Researcher: The surface this nanobody covers on the flagellar assembly factor FliW combines hydrophobic strand residues with loops and helices that offer charged side chains and exposed backbone. Numbering runs sequentially along each chain.

The target is: MAETKLNTRFGELSIDSSKIITFPKGIPGFENYTRWTLFHELNEKGEPVSGVVIHLQSLDDENVSLPLTEPNLFGFNFELVLTDSEVADLKLESSHDILVLTTLSAKNAAQGAAPLLPEDMYTNISAPILINIKSRIGMQKILVGKKDSKVVFRTTIEV

The starting binder is: AVQLQASGGGFVQPGGSLRLSCAASGFTDSINTMGWFRQAPGKEREFVSYIHWRIDIAYYEDSVKGRFTISRDNSKNTVYLQMNSLRAEDTATYYCAASAVFSRSLSYYRYWGQGTQVTVSS

Folding the sequences together gives this model.
């Protein structure tokens, strides 16, 4: 039970080593950042700031965090076909072990406080973050041929 | 149809411990959070704790922090509430609930269990 403290943009975060997610190849744009964790932002009263936003925080650079969501909150479910290499990289044994998250951005890029409601955000379905919840290994998969409308995808694992 | 079954309540003396269980079945793609709420006689139902179903992120109401621990076992589709250092004011019917979002507000929890009674009395 090792604990790491990190001074993030959201305050001090205390991280149990068992909650570290390894991205062996990093994330596009952050290829050298391999250690990450998930958390939700709390206000000064200790209450969740948003019911939908989950932050992916780097342990390699305390200033780097990506806002993520569960795509089902935006009406999207994924049916992904992973290559043998991707299955091996993630150490996937079952489709039930994969967690799919998508990055968020504000619909209005005007300067100001980050939006907290799904209707004020876009989520990027063309480049999901994939995490094996058992092995705690993650990657970002870039999809070819994305669609702009509400799309139903289901997660699939090939053996 | 999601079904939640809470169990593990009982009678206990102040300072004692109980472990509540909430077994879930019929999950839909829209469930991301499991929560515990409680209601004492004559009072409104109040938030106790929640945990994200697939991500190990938990949140606690201030009066239970350090005494209660929420956990999950996804292989059994079960959420637990370990309650230690129990006090008379913890006496209530405890309900588990499920939501798409993580929130302390009852209005976001679409699915509810029947509840299990916890009585703390000397």

Modeller: All the structures and binding changes here are computed, not measured.

Researcher: Should the binder edit Y50N count as a downgrade from the start?

Modeller: Yes, a large predicted downgrade. Y50 in CDR2 hydrogen-bonds to target H40 and rests against H40 and P48. With asparagine, no reliable bound arrangement emerges, probably because a short amide cannot replace the ring's reach and surface.

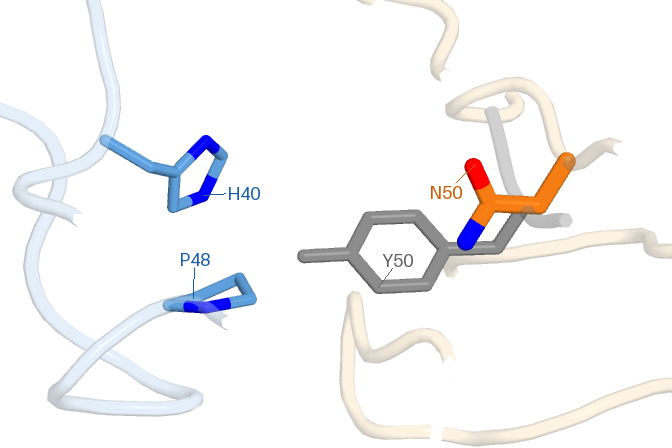
Y50N is shown near target H40 and P48, with the old side chain gray, the new one orange and target residues blue. Here and below, any dashes link polar atoms that lie close in one sampled model; only those that persist from model to model count as bonds in the text.

Researcher: Is N32Y/F102R a tighter or looser binder than the start?

Modeller: Tighter, by prediction, so it becomes the current lead. In CDR1, Y32 keeps the hydrogen bond to target N72 and extends its packing from E70 to N72 and L73. In CDR3, R102 gives up phenylalanine's packing against target H40, V52 and I54, keeps the G51 contacts, and hydrogen-bonds to the backbone of S50 and V53. Arginine suits exposed carbonyls, but neither edit can take the credit alone.

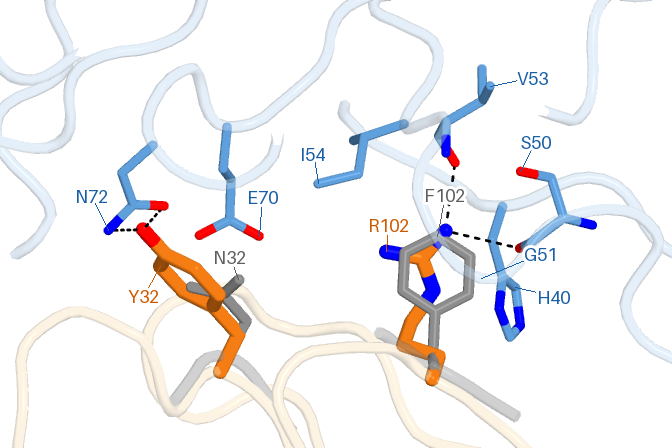
N32Y/F102R is shown with target H40, S50, G51, V53, I54, E70 and N72.

Researcher: Is V101M/R110M expected to increase affinity?

Modeller: No, a decrease is expected. In CDR3, V101 sits against target G51 and V52, which methionine only grazes, and M110 loses arginine's faint contact with the target's C-terminus. Binder R102 also loses its backbone pairing with target G51. The longer residue at 101 may unsettle the loop, though the edits cannot be separated.

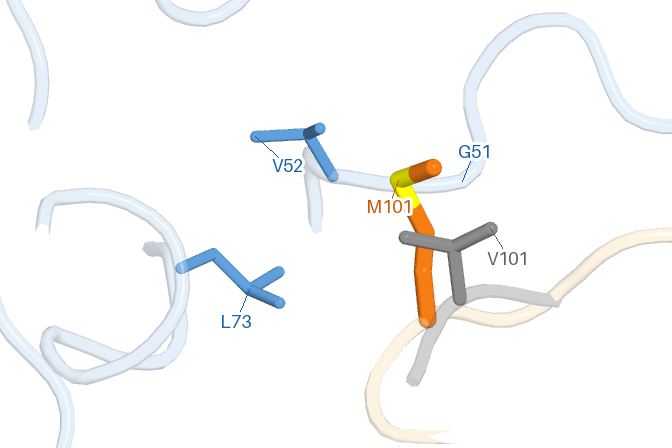
V101M is shown beside target G51, V52 and L73.

Researcher: Is Y32S a downgrade from the current lead?

Modeller: No, a predicted upgrade, and it is carried forward. Serine gives up tyrosine's packing and its hydrogen bond to target N72, merely brushing E70 and L73. Meanwhile, binder R102 gains hydrogen bonds to target H40 and the G51 backbone, and binder I55 reaches target I54. A small residue here may let the other loops settle better.

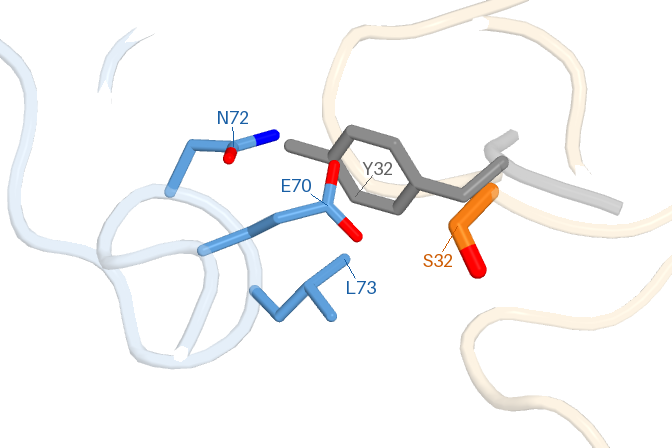
Y32S is shown beside target E70, N72 and L73.

Researcher: Does R54T bind more tightly or more loosely than the current lead?

Modeller: Far more loosely, in the prediction. R54 in CDR2 hydrogen-bonds to the backbone of target H96 and I98. Threonine is probably too short to span that gap, and the variant has no dependable placement.

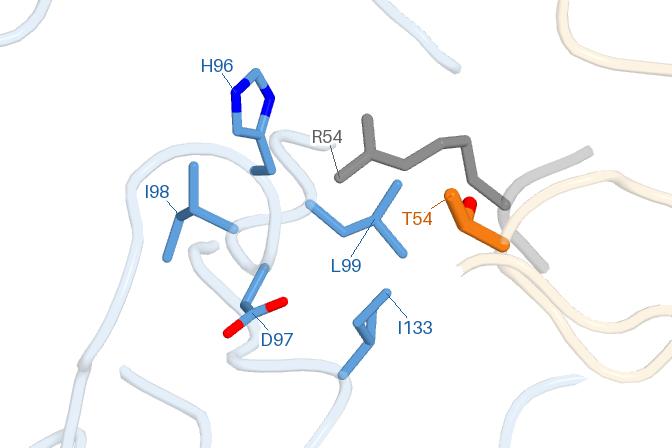
R54T is shown with target H96, D97, I98, L99 and I133.

Researcher: Would I55Y raise affinity?

Modeller: No, a large drop is expected. I55 in CDR2 lies on a hydrophobic patch formed by target L38, I54 and L99. The tyrosine complex is too uncertain to interpret, but a bulky ring plausibly overcrowds this spot.

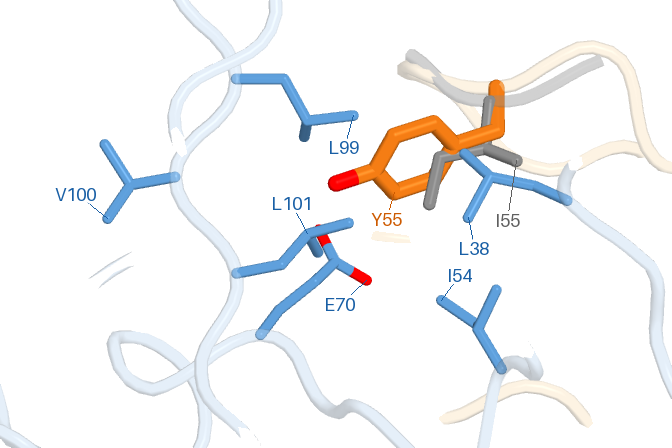
I55Y is overlaid on the earlier pose near target L38, I54, E70 and L99.

Researcher: Should R102F/R104K be considered a downgrade?

Modeller: Yes, a predicted downgrade. F102 packs against target H40, G51 and I54 and keeps the backbone pairing with G51, but cannot make arginine's side-chain hydrogen bonds. R104, also in CDR3, lies against target E47 and P48 and forms a salt bridge with E47, whereas lysine hardly reaches either despite its equal charge. Either loss could be responsible.

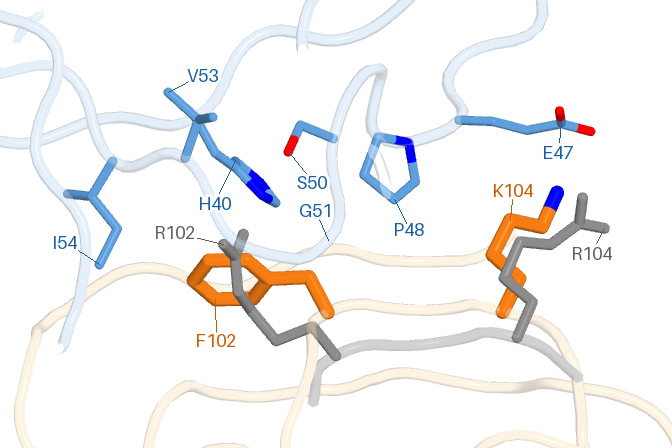
R102F/R104K is shown with target H40, E47, P48, G51, V53 and I54.

Researcher: Is I55N/R104L tighter or looser than the current lead?

Modeller: It is predicted to be much looser, with no trustworthy binding geometry. Asparagine brings a polar amide to the target's hydrophobic L38, I54 and L99, while leucine cannot form the salt bridge to target E47. Both are plausible costs.

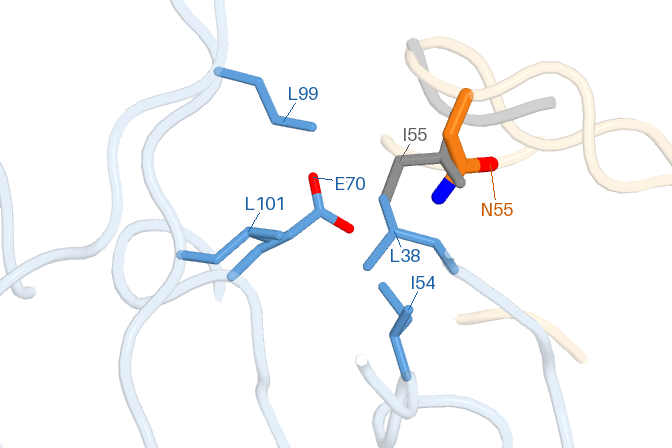
I55N is overlaid on the earlier pose near target L38, I54, E70 and L99.

Researcher: Is higher affinity expected from D29F/R104V?

Modeller: No, lower affinity is expected. In CDR1, the backbone of D29 hydrogen-bonds to target N72, while F29 leans on target I98 instead. V104 has no lasting target contact, so the E47 salt bridge goes, and binder V101 leaves target V52. The new hydrophobic contact apparently does not repay these losses.

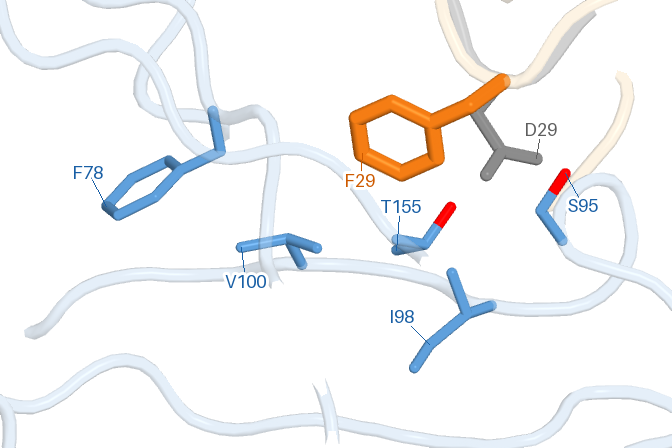
D29F is shown near target F78, I98 and V100, with the old binder overlaid on the new pose.

Researcher: Does D56E/A100L amount to a downgrade?

Modeller: Yes, as modelled. D56 in CDR2 forms a salt bridge with target K19, which glutamate scarcely touches, suggesting that geometry matters as well as charge. In CDR3, A100 only skims target L73, while leucine packs against L73 and I157. Even with that added packing, the pair falls short.

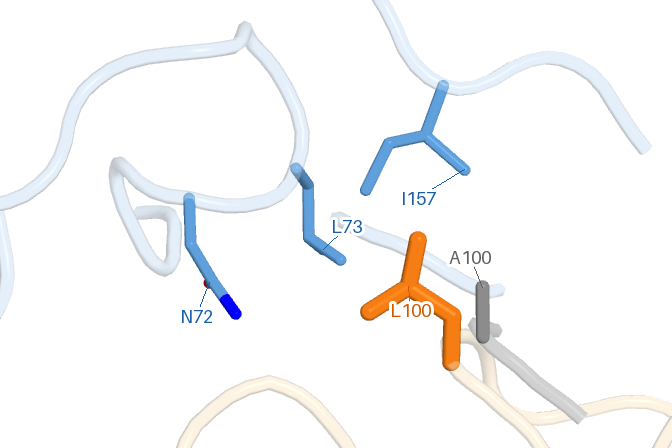
A100L is shown beside target N72, L73 and I157.

Researcher: Does Y59H tighten or loosen binding?

Modeller: It is predicted to loosen it. Y59 in CDR2 spreads across target H40, L42, G46, E47 and P48. Histidine keeps only the L42 packing and the hydrogen bond to the G46 backbone. Binder R102 also loses its bond to target H40, and binder R104 its salt bridge, so the larger ring may help organize this whole region.

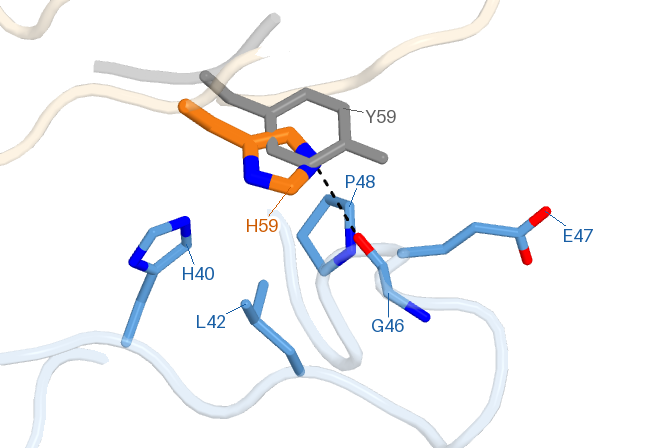
Y59H is shown with target H40, L42, G46, E47 and P48.

Researcher: Is Y50T expected to increase affinity?

Modeller: No, a steep decrease is expected, and the binder cannot be placed with confidence. Like asparagine, threonine removes the ring lying against target H40 and P48, which suggests that small polar residues cannot fill this role.

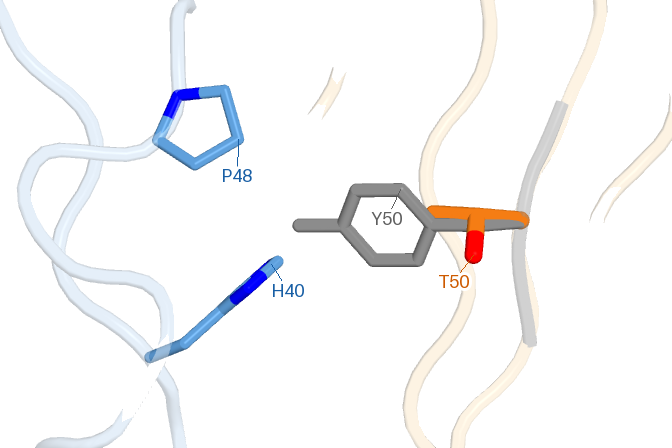
Y50T is overlaid on the earlier pose beside target H40 and P48.

Researcher: Would R54Q be a downgrade from the current lead?

Modeller: Yes, a severe one by prediction, with no convincing complex. Glutamine is longer than threonine and can donate hydrogen bonds, yet it also fails to substitute. Engaging the backbone of target H96 and I98 seems to need arginine's reach, its charged guanidinium group, or both.

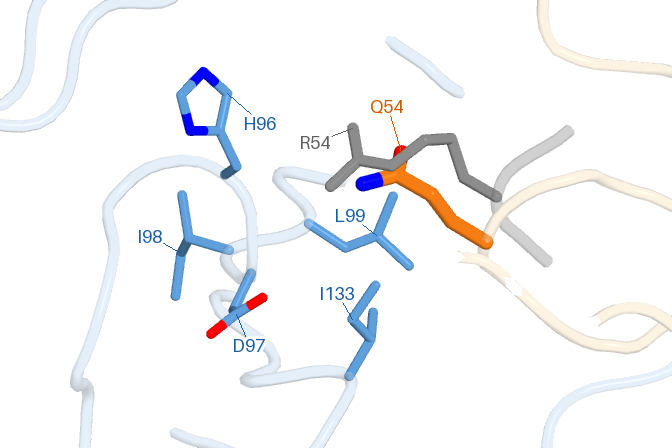
R54Q is shown with target H96, D97, I98, L99 and I133.

Researcher: Is S30M/H52R a tighter or looser binder?

Modeller: Far looser, as computed, and its position on the target is unresolved. S30 in CDR1 only brushes target N72 and L73, while H52 in CDR2 hydrogen-bonds to target E70. Arginine could in principle pair with that glutamate, but both edits add bulk, and either might disrupt the fit.

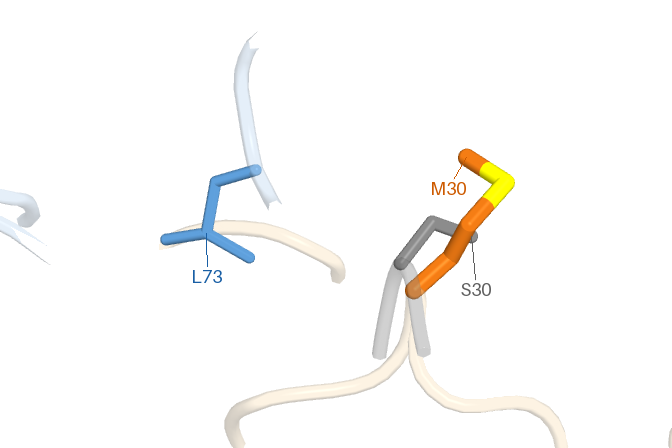
S30M is overlaid on the earlier pose beside target L73.

Researcher: Would I55A raise affinity?

Modeller: Yes, an increase is expected, and it becomes the current lead. Alanine only grazes target L38, I54 and L99, where isoleucine packs. However, binder R54 now rests against target L99 and I133, and binder D56 gains a backbone hydrogen bond to target K19. A small nonpolar residue may let its neighbours approach more closely, which fits the poor predictions for bulky tyrosine and for the variant carrying polar asparagine.

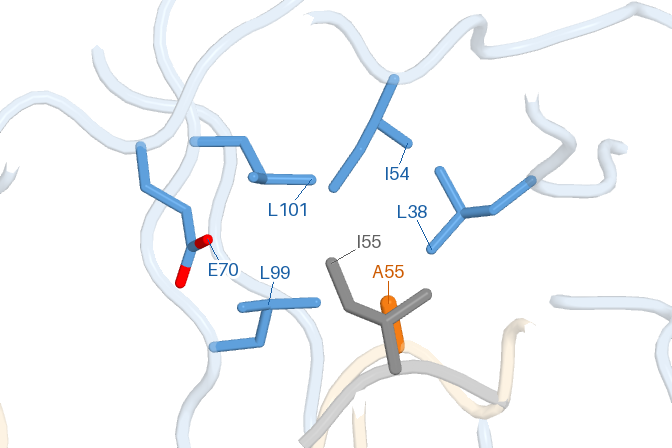
I55A is shown near target L38, I54, E70 and L99.

Researcher: Which design is best overall?

Modeller: N32S/I55A/F102R, which has a confidently modelled interface and is predicted to bind far better than the start.

Its sequence is: AVQLQASGGGFVQPGGSLRLSCAASGFTDSISTMGWFRQAPGKEREFVSYIHWRADIAYYEDSVKGRFTISRDNSKNTVYLQMNSLRAEDTATYYCAASAVRSRSLSYYRYWGQGTQVTVSS

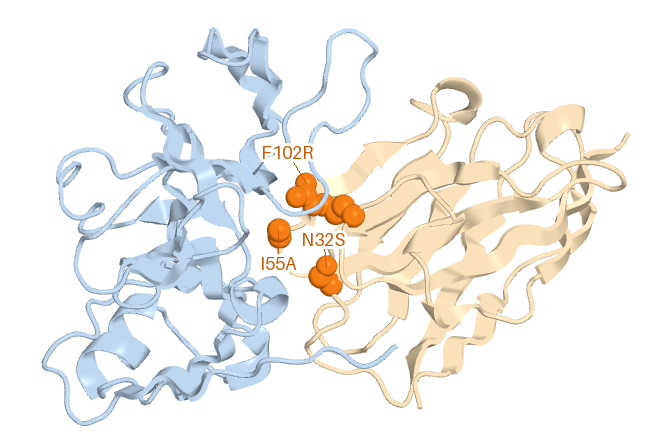
The whole final complex is shown with the target pale blue, the binder pale orange and the side chains changed by N32S/I55A/F102R as orange spheres.

Researcher: What does this target want from a binder?

Modeller: The predictions favor an interface built around CDR2: tyrosines at binder positions 50 and 59 against target H40 and P48, and arginine at 54 reaching the backbone of target H96 and I98. They favor small residues at binder positions 32 and 55, serine and alanine, apparently because these leave room for contacts elsewhere.

The preferred design also pairs binder H52 with target E70, D56 with target K19, V101 with target V52, R102 with the target backbone around G51, and R104 with target E47. Their individual worth is less certain, since each changes only alongside another edit.

The predictions argue against shortening binder Y50, R54 or Y59 and against a large ring at 55. They also suggest caution in assuming that a swap of equal charge preserves a salt bridge, or that extra packing at one position improves the whole interface.